Student: The target is a polymerase nucleotidyl transferase domain-containing protein from the Terrabacteria group, possibly just one domain of it. Which site does our 84-residue minibinder cover?

Target: MVKKHVEIIAGEYIKALKSRNIRVEKAILFGSYAKGSAGKDSDIDIAIISPDFGKDYIEEAVILKEISEDIDLDISPRPYSLEEYKNIKQGQFLYDEIVSKGKPIVG

Starting binder: HETEKERIDRLKRSFYLSLVKSTARYFKTSLDNGVIPQIDVDLAMQVVEDASNFLDSLDEPDEELIALRDRLLGYILQHLEENA

Structure prediction before any mutation:
């Protein structure tokens, strides 16, 4: 498992988001890296929680992916608004898989 | 040189592949564990609808996304039948 490598890539990605004026409230690794089943070619699934999101999810996802291509093509970003993050209840499968089982990126 | 439409479609495709794959995986796990809140059913159905609308907008079929969308839809239908 390439845990150190992924953390560096994720850190660079978050820095790039901030440089593009996207406020990152939380960033959470999930998916195969959170489960410990990641290989060198696995997607790097990253949830980005931001006060700037919530108006047009598709546009937000396109922007996140576009920025990620400058960092690492394996980054698979997912936008979430602050409202979604605050309103998702324990027991919902997306909340459980990202918030409960995900690994927060140190920043 | 990529047109703007081609670039946007490529980026959207990447998002939908990720979203449908993770939703299908999470939904399948919930099916196996026997507990799916209605809000998660509603969200999964919305993911199927959004992916389908994107697929309909493409000039040619995206077989990988179709297969993933159909897998998620199959899990949703299984859940609905088991709880009818």
């Amino acid at each position: 498992m390439v845990k150190k490598h992924v953390e560096i890539i994720a850190g660079e990605y978050i820095k790039a988001l901030k440089s593009r004026n996207i406020r990152v409230e939380k960033a959470i690794l999930f998916g195969s890296y959170a489960k410990g089943s990641a290989g060198k070619d696995s997607d790097i699934d990253i949830a980005i929680i931001s006060p700037d999101f919530g108006k047009d999810y598709i546009e937000e996802a396109v922007i996140l992916k576009e920025i990620s291509e400058d960092i690492d093509l394996d980054i698979s970003p997912r936008p979430y608004s602050l409202e979604e993050y605050k309103n998702i209840k324990q027991g919902q499968f997306l909340y459980d898989e990202i918030v409960s089982k995900g690994k927060p990126i140190v920043g | 040189h990529e047109t703007e439409k081609e670039r946007i479609d490529r980026l959207k495709r990447s998002f939908y592949l990720s979203l449908v794959k993770s939703t299908a995986r999470y939904f399948k796990t919930s099916l196996d564990n026997g507990v799916i809140p209605q809000i998660d059913v509603d969200l999964a159905m919305q993911v199927v609808e959004d992916a389908s609308n994107f697929l309909d907008s493409l000039d040619e079929p995206d077989e990988e996304l179709i297969a993933l969308r159909d897998r998620l839809l199959g899990y949703i239908l299984q859940h609905l039948e088991e709880n009818a």

Tutor: Binder helix 1 lies against a target helix bearing I58, A61, V62, K65, E66 and E69, and reaches the strand carrying S76 and R78. Binder helix 2 meets the target around Q92 and F93. Every structure here is predicted, and effects on binding are computed from those interfaces rather than measured.

Student: The starting binder is our working design. What does K12->Y do in helix 1?

Tutor: It is predicted to impair binding severely. Lysine rests against target I58, while tyrosine touches both I58 and V62. The contacts don't explain the loss, but they show that covering more surface is no guarantee of improvement.

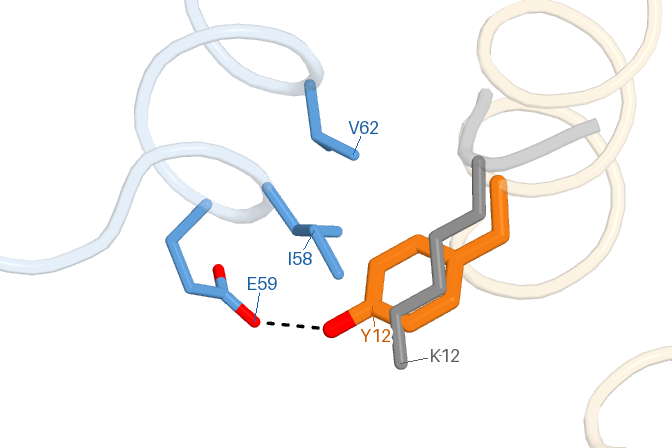
K12->Y beside target I58, E59 and V62, with the old side chain gray, the new one orange and target residues blue. Throughout, dashed lines are the polar contacts of just the one model drawn; the text goes by what most predictions agree on, which may be fewer bonds.

Student: And Y16->K, a turn further along?

Tutor: Predicted affinity is much lower. The tyrosine lies against target I58, which lysine only grazes. Either the lost hydrophobic contact or the added positive charge could matter, and this trial cannot separate them.

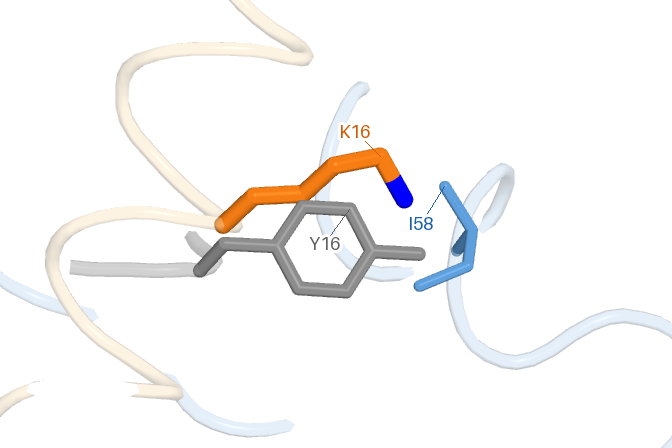
Y16->K beside target I58.

Student: What about I8->F, also in helix 1?

Tutor: It is predicted to be harmless. The larger ring settles against target V62, which isoleucine hardly reaches, but this brings no evident benefit, so I8 stays.

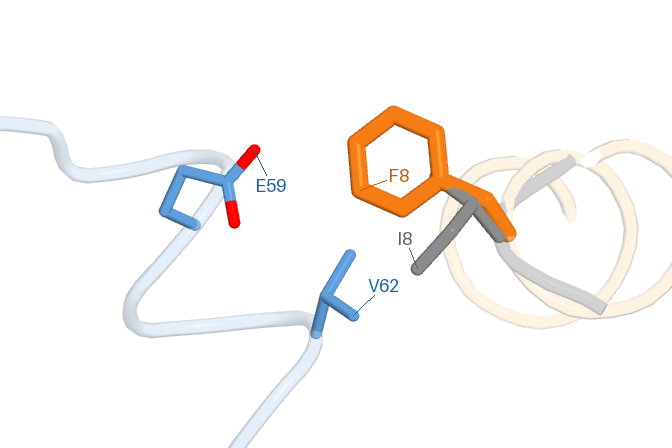
I8->F with target E59 and V62.

Student: How does S14->Q fare?

Tutor: Predicted affinity is about the same. Both polar side chains lean on target K65 from helix 1, suggesting room for either length. We keep serine.

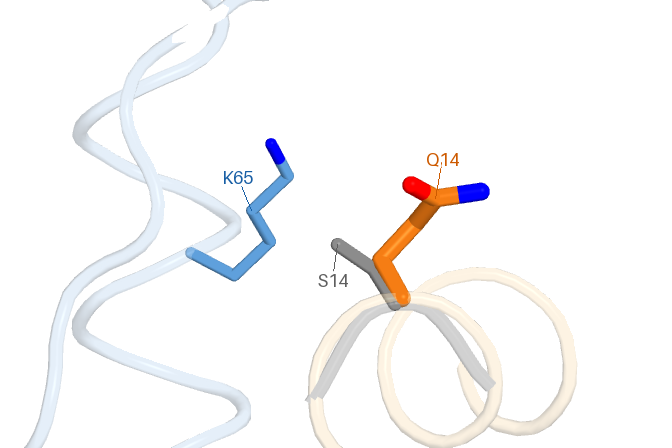
S14->Q next to target K65.

Student: What happens with S22->Y, later in that helix?

Tutor: It underperforms in silico. Serine hydrogen-bonds to target R78. Tyrosine instead contacts target F30, G31, D45 and F93 and bonds to the G31 backbone, while binder L19 loses its packing against R78. The new contacts apparently cannot compensate for disturbing those with the arginine.

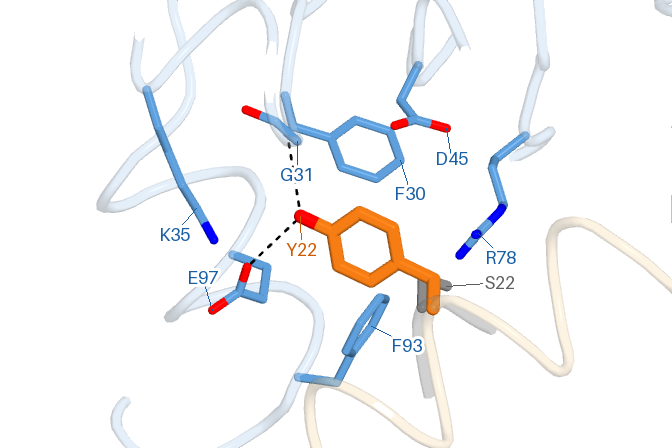
S22->Y among target F30, G31, D45, R78 and F93.

Student: R10->K keeps the charge. What is the result?

Tutor: The mutation is predicted to be harmful. Arginine forms a salt bridge from helix 1 to target E69, whereas lysine finds no stable partner. Arginine's longer reach and broad charged tip probably suit that gap.

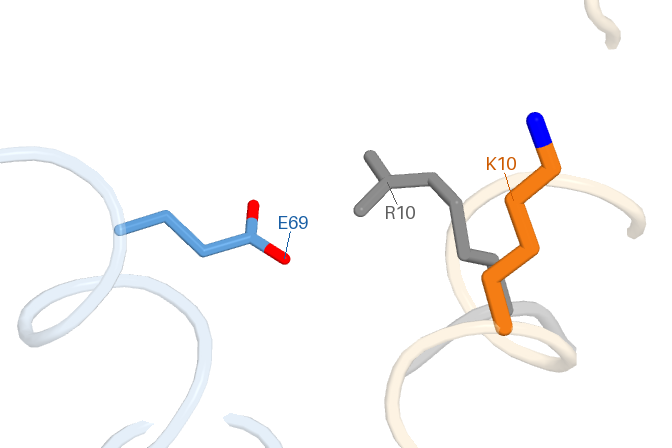
R10->K opposite target E69.

Student: And F15->R, in the middle of helix 1?

Tutor: It underperforms badly in silico. Phenylalanine sits on target I58 and A61, a nonpolar patch that would plausibly disfavor a buried charge. The arginine variant cannot be placed with confidence, so its contacts are unknown.

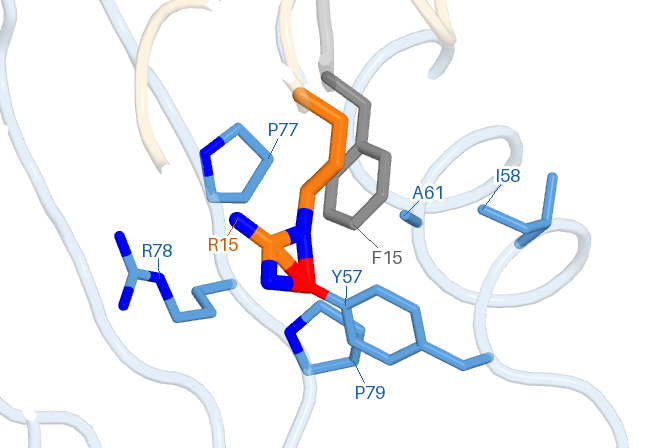
F15->R with target Y57, I58, A61 and P77 to P79.

Student: What about a nonpolar replacement, F15->M?

Tutor: Predicted affinity is far lower. Methionine touches target I58 and A61 just as phenylalanine does, so the contacts leave this unexplained. Its flexibility or shape may cost something. F15 stays.

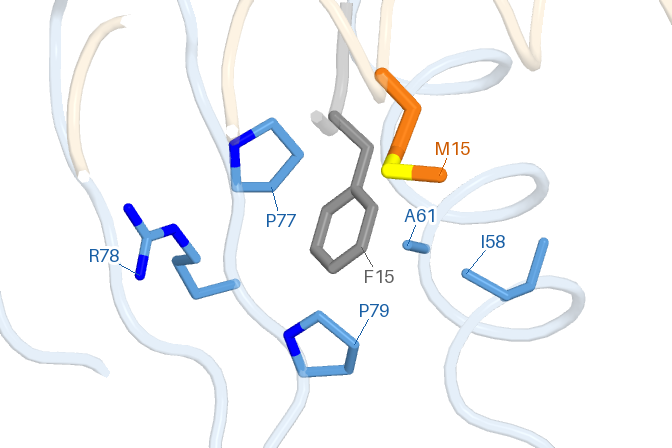
F15->M near target I58, A61 and P77 to P79.

Student: L11->I swaps isomers. Does that register?

Tutor: Yes, it is predicted to impair binding. Both residues nestle against target V62, K65 and E66, but binder K12 gains contact with V62 while binder S14 loses K65. Branching closer to the backbone may shift how helix 1 sits.

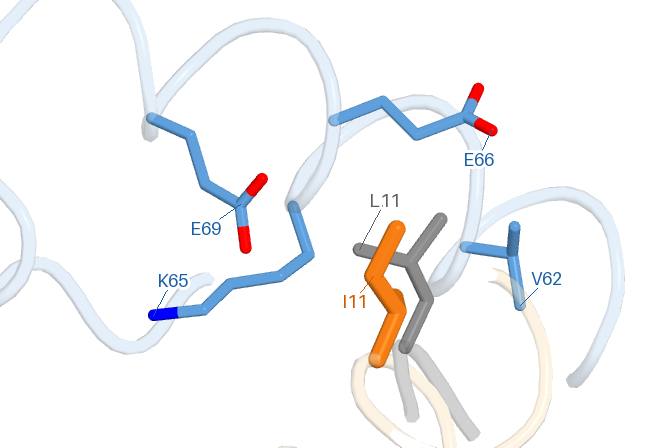
L11->I against target V62, K65, E66 and E69.

Student: What does L43->E do in helix 2?

Tutor: It is predicted to improve binding. Leucine has no consistent contact, whereas glutamate lies against target Q92 and hydrogen-bonds to the F93 backbone. A carboxylate can accept a bond from a backbone NH, which leucine cannot, and that likely helps. E43 joins the working design.

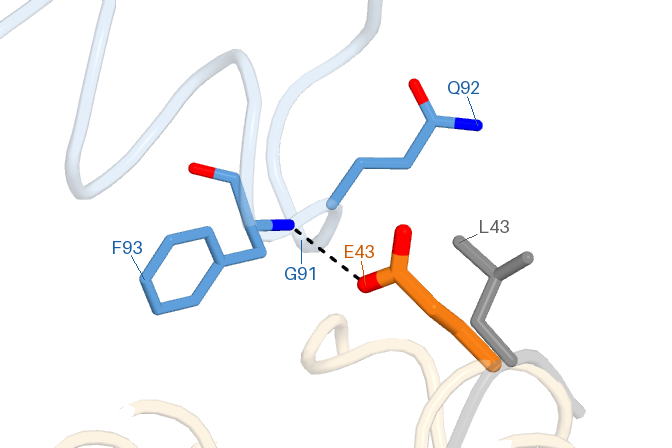
L43->E beside target G91, Q92 and F93.

Student: With E43 in place, how does D50->E compare?

Tutor: Predicted affinity is lower. Aspartate on helix 2 hydrogen-bonds to target Y57, but the longer glutamate holds no lasting contact. Elsewhere, binder I39 gains contact with target Q92, while binder D40 trades its backbone bond to target G91 for packing and approaches the like-charged target D96. The changes around D40 may contribute.

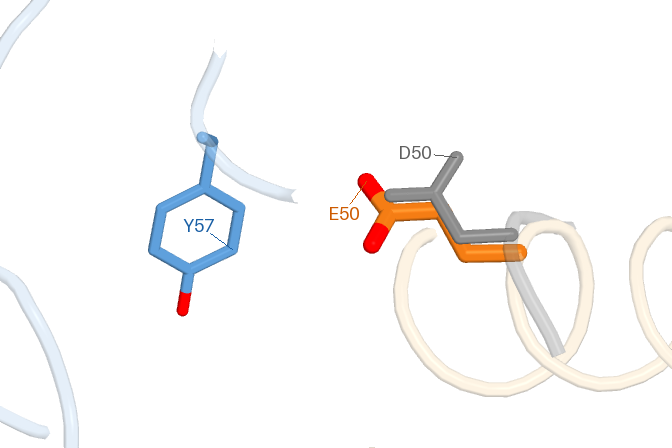
D50->E near target Y57.

Student: And D50->A?

Tutor: This one is predicted to be harmless. The bond to target Y57 disappears again, as does binder F15's contact with that ring. Losing the bond alone therefore seems insufficient to explain the glutamate result. The working design retains D50.

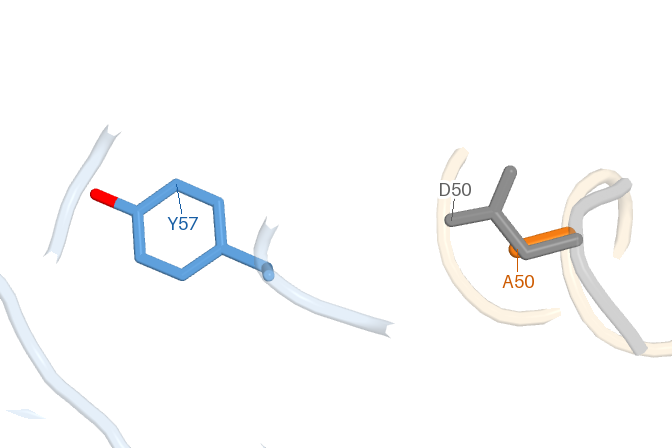
D50->A near target Y57.

Student: Back in helix 1, what comes of F15->V?

Tutor: It roughly matches the working design in silico. Phenylalanine here covers target Y57, I58 and A61. Valine covers A61 and V62, and binder S18 loses its bonds to target R78. A ring thus appears dispensable, though we keep it. Why valine is tolerated and methionine isn't remains unclear, especially as only the valine trial includes E43.

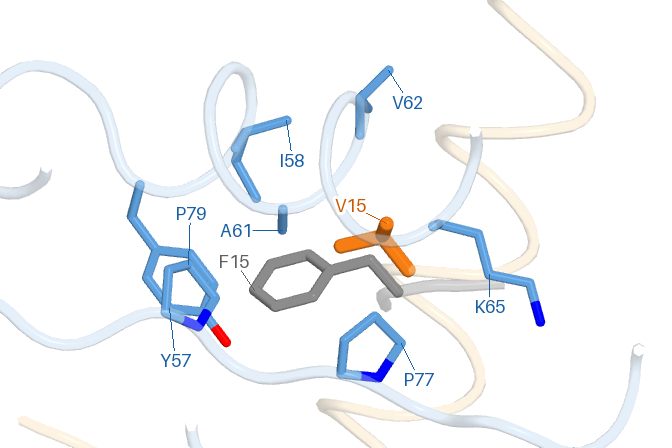
F15->V among target Y57, I58, A61 and V62.

Student: What about S18->N?

Tutor: Predicted binding hardly changes. Serine hydrogen-bonds to target S76 and R78. Asparagine bonds to target D43, D45 and R78 while resting against S76. One polar network seems to substitute for another, and serine remains.

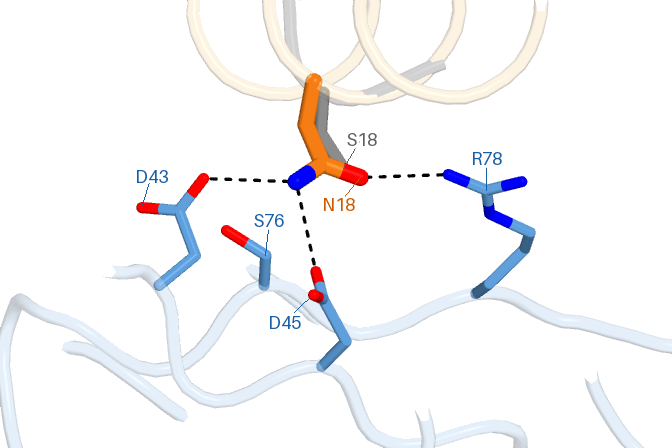
S18->N with target D43, D45, S76 and R78.

Student: And next door, L19->V?

Tutor: It is predicted to be neutral. Leucine only brushes target R78 in the working design, and valine makes fuller contact without an evident payoff.

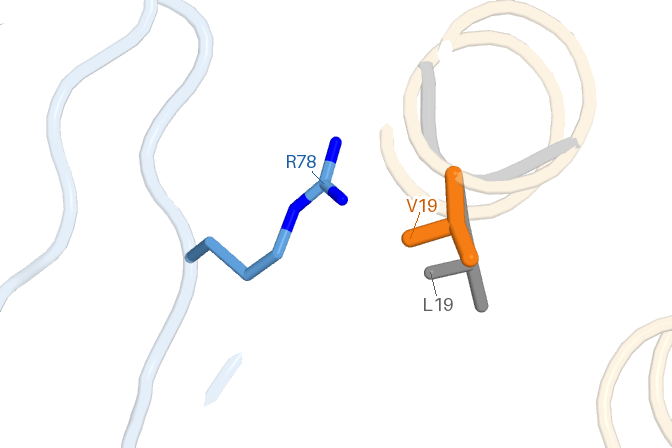
L19->V beside target R78.

Student: What if that position carries a charge, with L19->K?

Tutor: Predicted affinity again holds level. Lysine also makes fuller contact with target R78, perhaps through its hydrocarbon stem with the like charges kept apart. The position looks permissive, and we keep leucine.

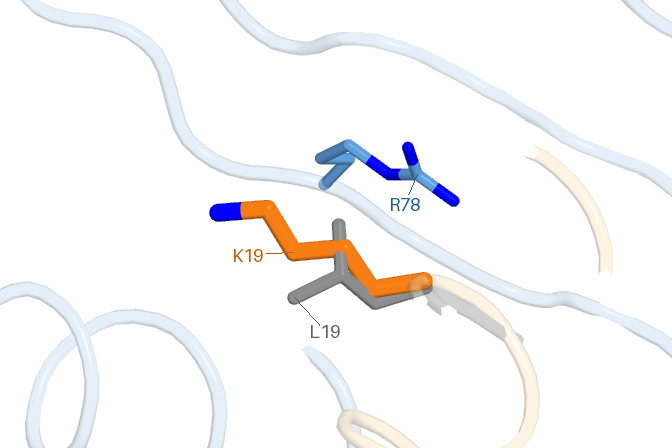
L19->K beside target R78.

Student: How does Y16->E do?

Tutor: It performs about as well as the working design in silico, and isn't adopted. Glutamate gives up most of tyrosine's contact with target I58, while binder F15 gains target P79. Since lysine also withdraws from I58, its penalty may reflect charge more than packing, although the two trials start from different designs.

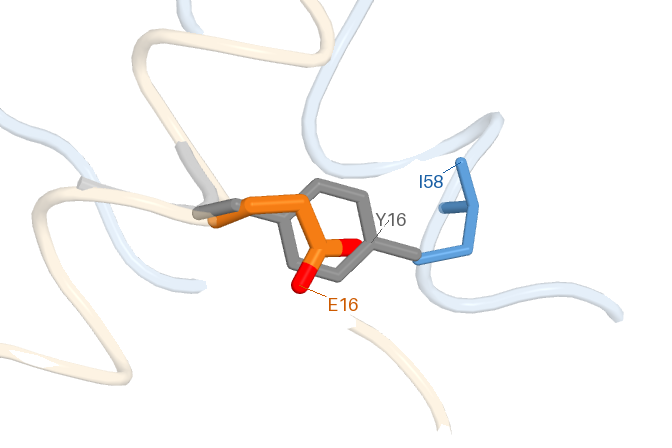
Y16->E next to target I58.

Student: What does reversing a charge with E43->R do?

Tutor: It is predicted to be harmful. Arginine loses the contact with target Q92 and the bond to the F93 backbone, merely skimming target Y80 and E84. That fits a preference for a hydrogen-bond acceptor here, so E43 stays.

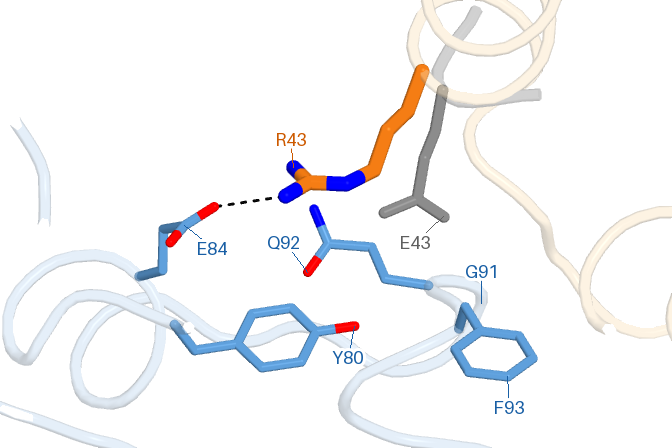
E43->R with target Y80, E84, Q92 and F93.

Student: And D40->Q, also in helix 2?

Tutor: It outperforms the working design in silico and is carried forward. The backbone-to-backbone bond with target G91 gives way to packing on that glycine, and binder I39 gains contacts with target K89, G91 and Q92. Removing a negative charge in the vicinity of target D96 may let the helix settle against this loop.

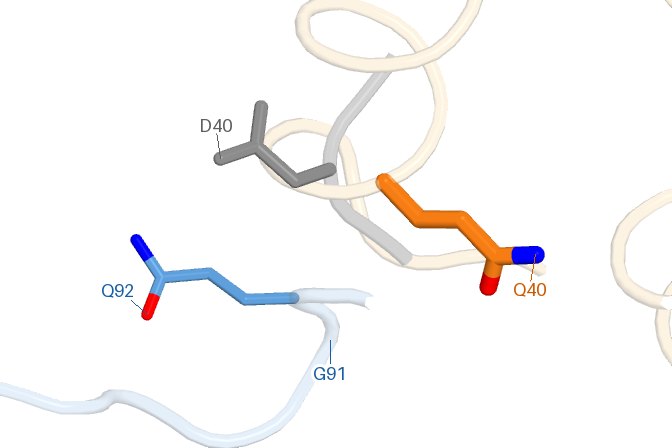
D40->Q beside target G91 and Q92.

Student: Which design ranks highest overall?

Tutor: The one combining L43->E and D40->Q. Its predicted affinity is much higher than the starting binder's, and its interface is modelled with confidence.

Its sequence is: HETEKERIDRLKRSFYLSLVKSTARYFKTSLDNGVIPQIQVDEAMQVVEDASNFLDSLDEPDEELIALRDRLLGYILQHLEENA

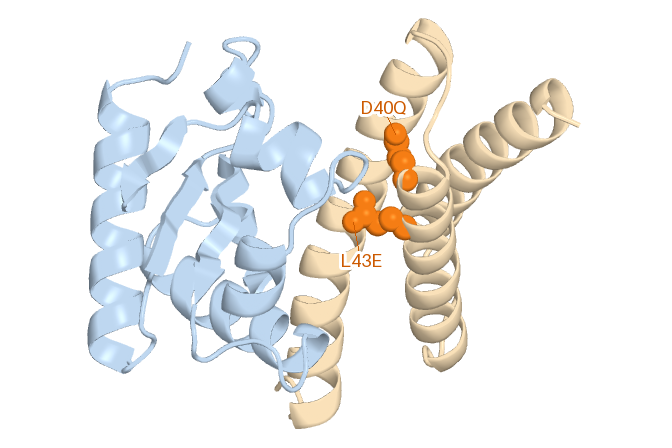
The whole final complex, with the target pale blue, the binder pale orange and the side chains from L43->E and D40->Q as orange spheres.

Student: So what does this target want from a binder?

Tutor: On helix 1, the predictions favor a nonpolar center, with binder L11 against target V62, K65 and E66, and binder F15 against target Y57, I58 and A61, where valine also serves. Binder K12 and Y16 flank target I58. Binder R7 and R10 form salt bridges to target E66 and E69, though R7 is never varied. Small polar residues at binder positions 18 and 22 bond to target R78, with asparagine acceptable at 18.

On helix 2, they favor glutamate at 43 for the target's F93 backbone and neutral glutamine at 40, with binder I39 lying along the adjoining target loop. Binder Y26, also never varied, contacts target G91, F93, D96 and E97 from helix 1.

They disfavor tyrosine at binder positions 12 and 22, lysine at 16, and arginine at 15 and 43. Even the conservative mutations R10->K, L11->I, F15->M and D50->E are predicted to be harmful, so reach and shape seem to matter alongside chemical class. Positions 8, 14 and 19 tolerate the replacements tried, without a predicted gain.